The site on this bacterial M15 family peptidase poses a problem of mixed chemistry. Prolines and other nonpolar residues lie among a histidine, arginines and glutamates, spread over helices, loops and a little strand. A binder has to cover the greasy parts while accommodating the polar groups beside them. Here the binder is a nanobody (VHH). All structures and outcomes are computed, so each verdict reflects a predicted interface and no measured affinity.

Target sequence: MHWSTESLRKLDRLHPALVGVLERALGYNLMDMTIIETVRSKEKQDEYYRTGKSRVRWPYGKHNVTATKPLSRAVDVAPYIAGKGLSWDSRHCLFMAGMILAAAKEEGVPVRWGGNWDMDGEPVTDQDFQDLVHFELREV

Starting nanobody: QVQLQESGGGLVQAGGSLRLSCAASGNTSSIYVMGWYRQAPGKEREFVAAISKRGYTAYADSVKGRFTISRDNAKNTVYLQMNSLKPEDTAVYYCASELTNYWGQGTQVTVSS

A model of the two together, with the target as the first chain:
């Protein structure tokens, strides 16, 4: 399994710790994935804050970058199913998240997944598919 | 605790090269990503380059193609090879263990025109 050209462009703007996690996860050859978002523009972040899709203003979101801090510390990733395309099905997203979180553990990279924000082992299902696709670096 | 010590700074003419080193000691198993940052007088500290344990790298646009970050995991040391130096590269360069927020004391790089 290999990243598309579009996904590779988005990975260029992603923090290398997360790149390494995603490369390991893809290397399992279990489920294909597509990079949906790394850097989020100021305009999009401000819209998300206004509409309640994000609780933070630009540039304080993990998808936000500045000239002095140009790498996204978050990535949105969706499963890609051969013959069907991108999947937002929660069962596929949960499988993918398991792959990515296992890869993060093996890489030694502290990652928080948007399906389990408090990291208590009880993931949220069928609430918000965009949260289920979100992975971010956690400060330790 | 992790201790980071930079070395290799100095004075160099424009177009020249320098190689910075950052030696890590202490609990180095907790180091995830090593990075280089720089701060010129009167400016905000800015990202230069980062490298993960497995060698995934990223660079600021201003240094891409001129600077190369690398690491020697056996020596717990990260390097920044700086080529084609310009006066605007003049700054104090800091090594950082990013996700654990450990920083070195910095090494001065001065590029004369």
């Amino acid at each position: 399994m290999h990243w598309s050209t579009e996904s590779l462009r988005k990975l260029d703007r992603l923090h290398p710790a997360l790149v390494g996690v995603l490369e390991r996860a893809l290397g399992y050859n279990l489920m294909d994935m597509t990079i949906i978002e790394t850097v989020r523009s100021k305009e999009k972040q401000d819209e998300y804050y206004r509409t309640g899709k994000s609780r933070v203003r630009w540039p304080y979101g993990k998808h936000n970058v500045t000239a002095t801090k140009p790498l996204s510390r978050a990535v949105d990733v969706a499963p890609y199913i051969a013959g069907k395309g991108l999947s937002w099905d929660s069962r596929h997203c949960l499988f993918m998240a398991g792959m990515i979180l296992a890869a993060a553990k093996e890489e030694g990279v502290p990652v928080r997944w948007g399906g389990n924000w408090d990291m208590d082992g009880e993931p949220v299902t069928d609430q918000d598919f965009q949260d289920l696709v979100h992975f971010e670096l956690r400060e330790v | 605790q992790v201790q980071l010590q930079e070395s290799g700074g100095g004075l160099v003419q424009a177009g020249g090269s320098l190689r910075l080193s950052c030696a890590a000691s202490g609990n180095t198993s907790s180091i995830y990503v090593m990075g280089w940052y720089r701060q010129a007088p009167g400016k905000e500290r800015e990202f230069v380059a980062a490298i993960s344990k497995r060698g995934y790298t990223a660079y600021a646009d201003s240094v891409k193609g001129r600077f190369t970050i690398s690491r020697d995991n056996a020596k717990n040391t990260v390097y920044l090879q700086m080529n084609s130096l310009k006066p605007e590269d003049t700054a104090v360069y800091y090594c950082a263990s990013e996700l654990t927020n450990y920083w070195g004391q910095g090494t001065q790089v001065t590029v004369s025109s």

Numbering is sequential along each chain, with no antibody scheme applied. Each variant is built on the reference, the best design so far, and compared with it. The starting nanobody is the first reference.

## Variant 1: positions 57 and 98

T57->V/E98->K scores far below the reference. In CDR3, binder E98 hydrogen bonds to target H15 and forms a salt bridge with target R73, while T57 in CDR2 only grazes target P16. A lysine facing R73 would plausibly turn attraction into repulsion, but the variant has no reliable pose, and the two edits cannot be separated.

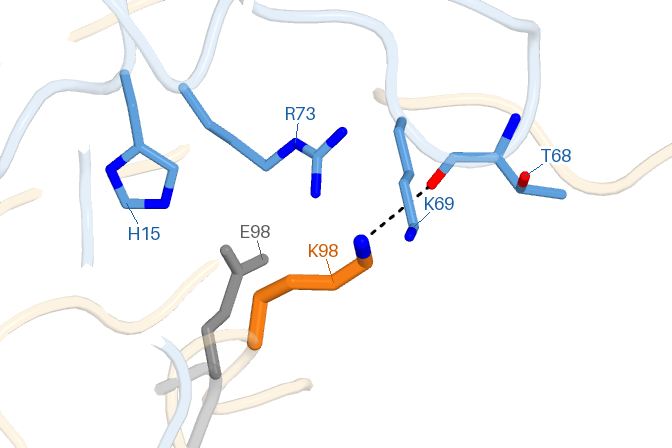
E98->K is shown near target H15 and R73, with the old side chain gray, the new one orange and target residues blue. These views use one predicted model apiece and draw its polar contacts as dashes; the text counts only contacts that most of the models share.

## Variant 2: positions 98 and 99

With E98->L/L99->N, predicted affinity is much lower. Binder L99 normally rests against target P110 and L137 and makes a backbone hydrogen bond with V140. The edits put a nonpolar group at a polar position and a polar group at a nonpolar one. Either mismatch could explain why no dependable binding mode emerges.

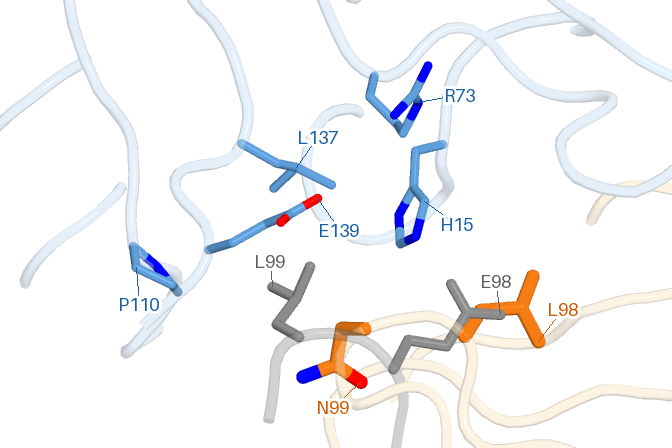
E98->L/L99->N is shown with target H15, R73, P110 and L137.

## Variant 3: positions 54 and 56

R54->K/Y56->H is expected to hurt. In CDR2, K54 keeps the arginine's salt bridge with target E107 and remains near the like charge of target R24. H56 still covers target P16, V19 and G20, but loses the tyrosine's contact with E23. That is the visible difference, though it does not establish the cause.

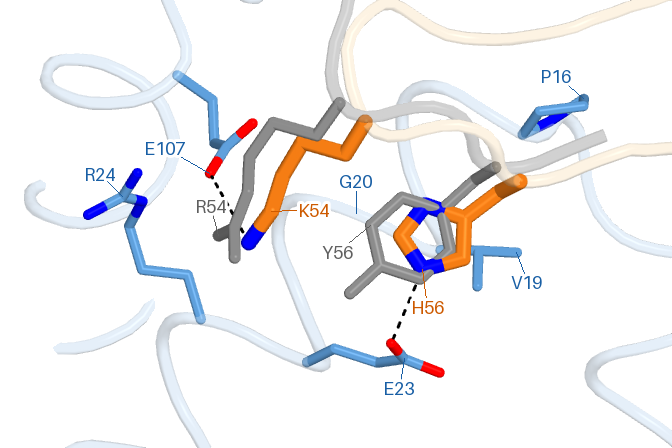
R54->K/Y56->H is shown with target P16, V19, G20, E23, R24 and E107.

## Variant 4: position 58

A58->I alone scores far below the reference. The CDR2 alanine fits against target P16 and L71, whereas the isoleucine variant cannot be placed with confidence. Both side chains are nonpolar, so the likely difficulty is room for a larger, branched group.

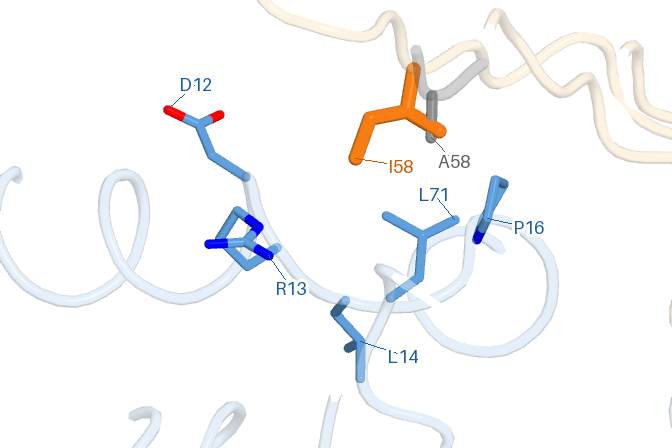
A58->I is shown near target P16 and L71.

## Variant 5: positions 52 and 56

Predicted affinity is much lower for S52->M/Y56->G. Binder S52 just brushes target P16, and methionine may crowd that spot. Glycine removes the side chain that covers the target helix from P16 to E23. With the pose uncertain, both explanations remain open.

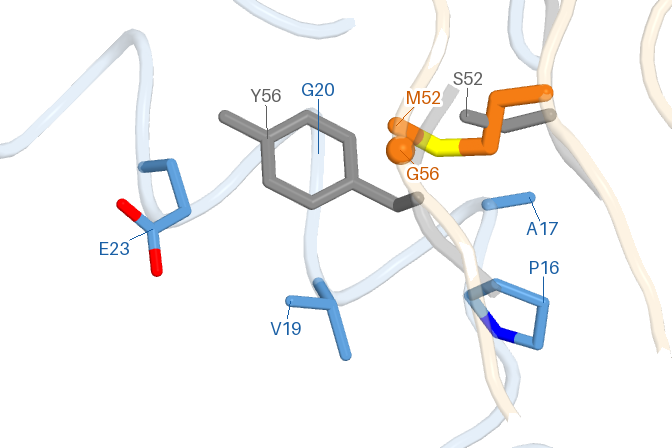
S52->M/Y56->G is shown with target P16, A17, V19, G20 and E23.

## Variant 6: positions 32 and 99

Y32->N/L99->F scores about level with the reference. In CDR1, Y32 lies over target G108, V109 and P110, and asparagine trades this for a hydrogen bond to the E107 backbone. F99 keeps P110 and L137 and reaches A17, but loses the backbone bond to V140. Binder R54 also gains a hydrogen bond to the target G20 backbone. Gains and losses may cancel, and the starting design remains the reference.

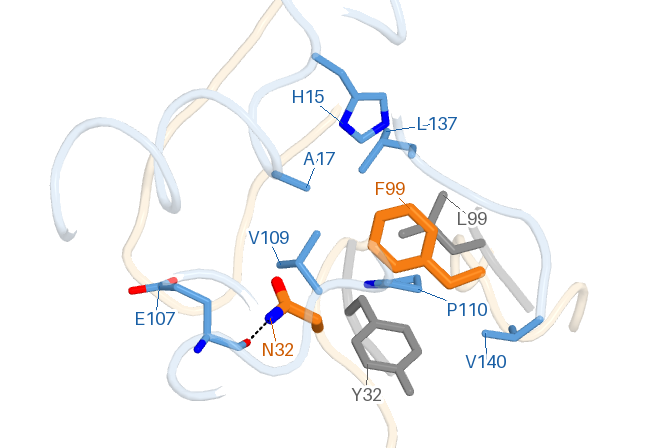
Y32->N/L99->F is shown with target A17, E107, V109, P110, L137 and V140.

## Variant 7: positions 32 and 57

Y32->F/T57->Y scores above the reference. Binder F32 stays on target G108 and P110 but no longer meets V109, and Y57 skims P16 as the threonine did. Dropping a hydroxyl may suit this nonpolar patch, but the contacts show no clear gain and neither edit can take the credit alone. Both are carried forward.

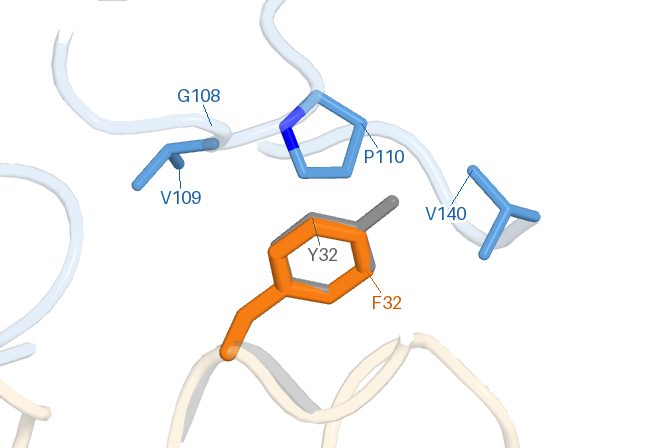
Y32->F is shown with target G108, V109 and P110.

## Variant 8: position 54

R54->Q leaves predicted affinity about unchanged. Binder Q54 still lies against target E107, with a hydrogen bond replacing the salt bridge, and the like-charge pairing with target R24 disappears. Losing an attraction and a repulsion together may come out even. The reference keeps its arginine.

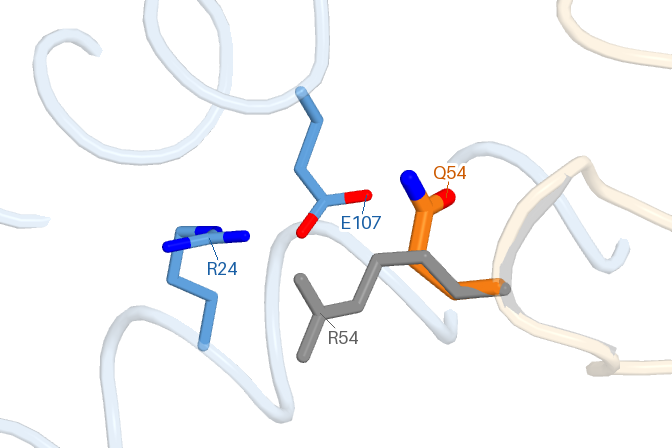
R54->Q is shown with target R24 and E107.

## Variant 9: positions 54 and 99

R54->Q/L99->F is expected to hurt badly. Binder Q54 behaves as before. F99 touches target H15, A17 and L137, giving up P110 and the backbone bond to V140. Binder E98 loses its salt bridge with R73, and binder T100 leaves V140.

Since R54->Q alone is neutral on this reference, suspicion falls on the phenylalanine or the combination. F99 is tolerated in variant 6, so any disturbance it causes to CDR3 seems to depend on the surrounding residues.

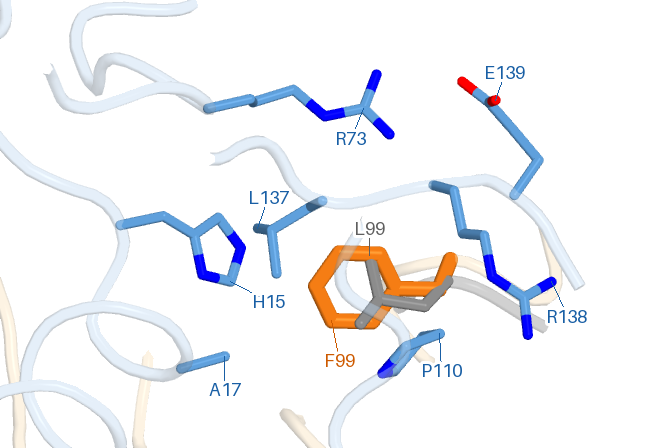
L99->F is shown with target H15, A17, R73, P110 and L137.

## Variant 10: positions 98 and 99

E98->R/L99->G scores far below the reference and yields no trustworthy pose. The arginine would bring positive charge toward target R73, where the glutamate forms a salt bridge. The glycine removes the side chain covering target P110 and L137 and may loosen CDR3. Either could be responsible.

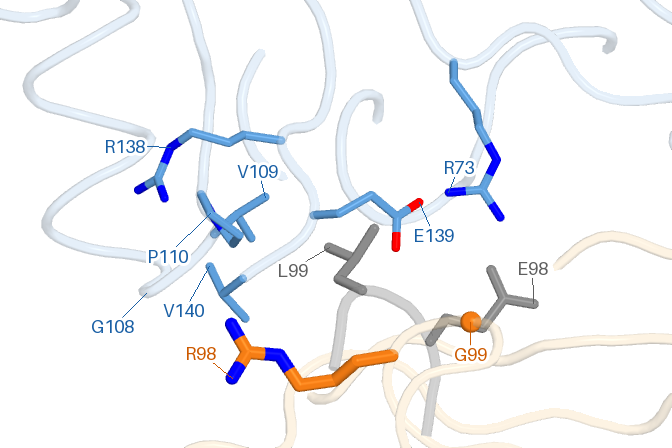
E98->R/L99->G is laid onto the earlier design's pose, with target R73, P110, E139 and V140.

## Variant 11: positions 52 and 56

For S52->H/Y56->E, predicted affinity is much lower. Histidine adds bulk beside target P16, while glutamate replaces a ring with a negative charge near the nonpolar V19 and the acidic E23 of the target. Both look unfavorable, though the model finds no firm placement from which to judge.

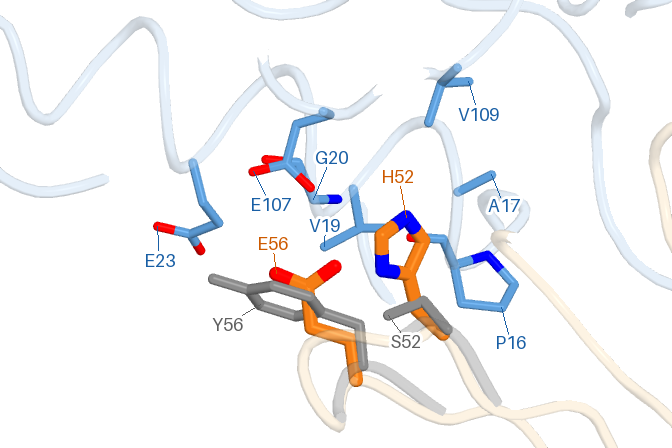
S52->H/Y56->E is laid onto the earlier design's pose, with target P16, A17, V19, G20 and E23.

## Variant 12: position 33

V33->A is expected to help. In CDR1, the valine presses against target H15 and A17, which alanine only grazes. Meanwhile binder F32 gains contact with target V109, and binder A50 with P16. The smaller side chain probably lets its neighbors settle closer, so less contact at one position can mean a better fit overall. A33 joins the reference.

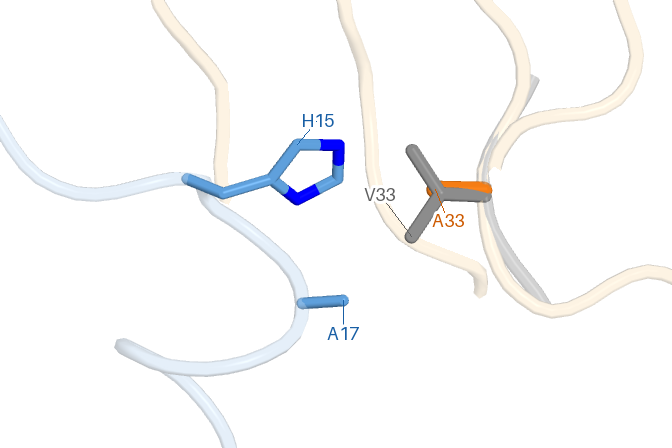
V33->A is shown with target H15 and A17.

## Variant 13: positions 57 and 98

Y57->T/E98->Q scores far below the reference. Binder position 57 stays at the edge of target P16, but Q98 has no stable contact, losing both H15 and R73. Binder E44 also leaves target T68, and L99 leaves P110. Glutamine is close to glutamate in shape, which suggests that the charge matters, although the return to T57 may contribute.

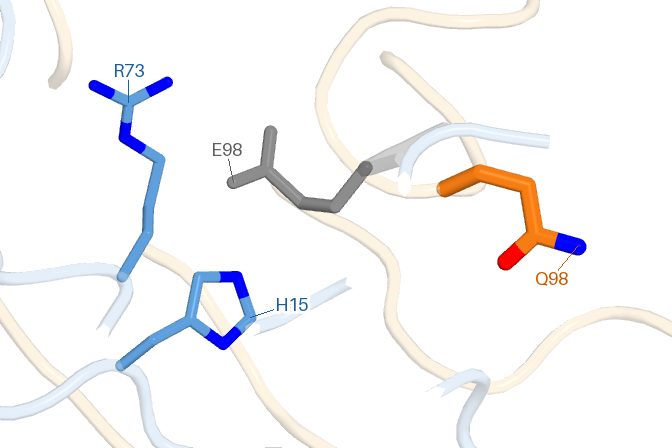
E98->Q is shown with target H15 and R73.

## Variant 14: position 52

S52->Y alone makes predicted affinity much lower. In this reference the serine sits against target P16, and with tyrosine no convincing pose is found. This isolated edit supports the inference from the methionine and histidine variants that binder position 52 has little room.

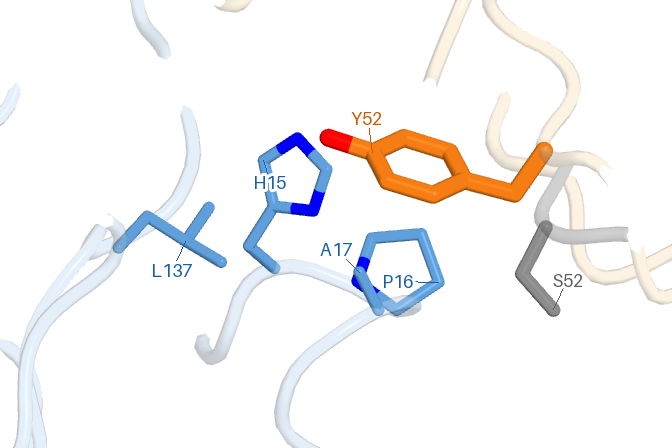
S52->Y is shown with target H15, P16, A17 and L137.

## Variant 15: positions 34 and 53

M34->S/K53->R scores above the reference. In CDR2, the lysine has no lasting target contact, whereas R53 hydrogen bonds to the backbone of target E107. Position 34 in CDR1 stays off the target with either side chain. The new bond is a plausible benefit, but an indirect effect of S34 cannot be excluded.

The gain comes even though binder E98 loses its salt bridge with R73 and L99 loses P110, so neither contact appears indispensable. Both edits are carried forward.

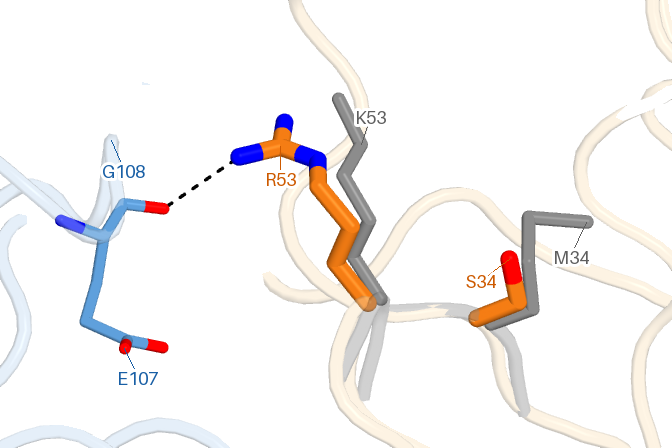
M34->S/K53->R is shown with target E107 and G108.

## Variant 16: position 56

Y56->T scores about the same as the reference. Binder T56 keeps target P16, V19 and G20, loses E23 and adds a hydrogen bond to the P16 backbone. Binder R54 now also lies against target G20 and R24. These gains may make up for the missing ring, and they caution against blaming variant 3 on the loss of E23 alone. Y56 stays in the reference.

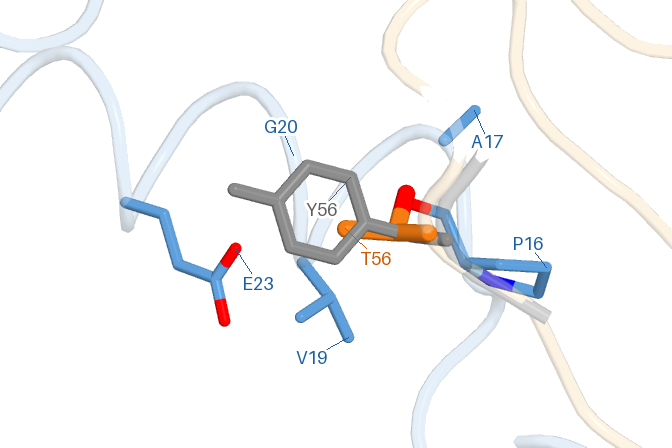
Y56->T is shown with target P16, V19, G20 and E23.

## Variant 17: positions 98 and 99

E98->S/L99->M is expected to hurt substantially. Binder S98 loses the hydrogen bond to target H15 and hardly reaches it. M99 keeps the leucine's current contacts with target R73, L137 and E139, but not its backbone bond to V140. Binder T100 also leaves V140, although S52 gains contact with P16. CDR3 seems to lose its hold on both H15 and V140, and the edits' separate effects are unknown.

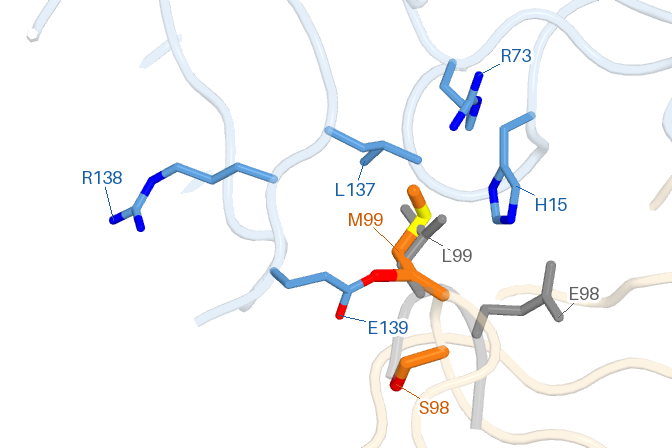
E98->S/L99->M is shown with target H15, R73, L137 and E139.

## What the predictions favor

The best design is variant 15, carrying Y32->F/V33->A/M34->S/K53->R/T57->Y. It scores far above the starting nanobody, and its modelled interface is confident.

Final sequence: QVQLQESGGGLVQAGGSLRLSCAASGNTSSIFASGWYRQAPGKEREFVAAISRRGYYAYADSVKGRFTISRDNAKNTVYLQMNSLKPEDTAVYYCASELTNYWGQGTQVTVSS

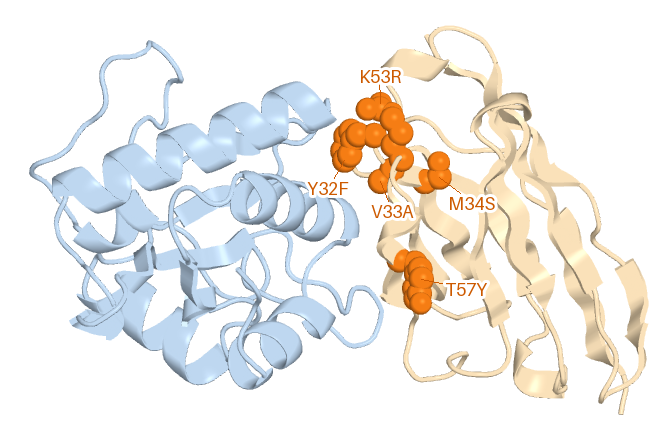
The whole final complex shows the target in pale blue, the binder in pale orange and the side chains that differ from the start as orange spheres.

In CDR3, the predictions favor glutamate at 98, hydrogen bonded to target H15, and leucine at 99, against L137 with its backbone bonded to V140. Every variant that replaces E98 scores far lower, although each also carries a second edit.

Around target H15, P16 and A17, they favor small binder side chains: alanine at 33 and 58 and serine at 52. Position 56 covers P16, V19 and G20 about equally well as tyrosine or threonine. F32 supplies a nonpolar ring for target V109 and P110, while R53 and R54 offer polar partners to E107, with glutamine also acceptable at 54. Framework E44, E46 and F47 meet the target loop at T68, P70 and L71, but no variant tests them.

The main things to avoid are added bulk at binder positions 52 and 58, loss of the acid at 98, and edits that pull CDR3 away from target H15 and V140.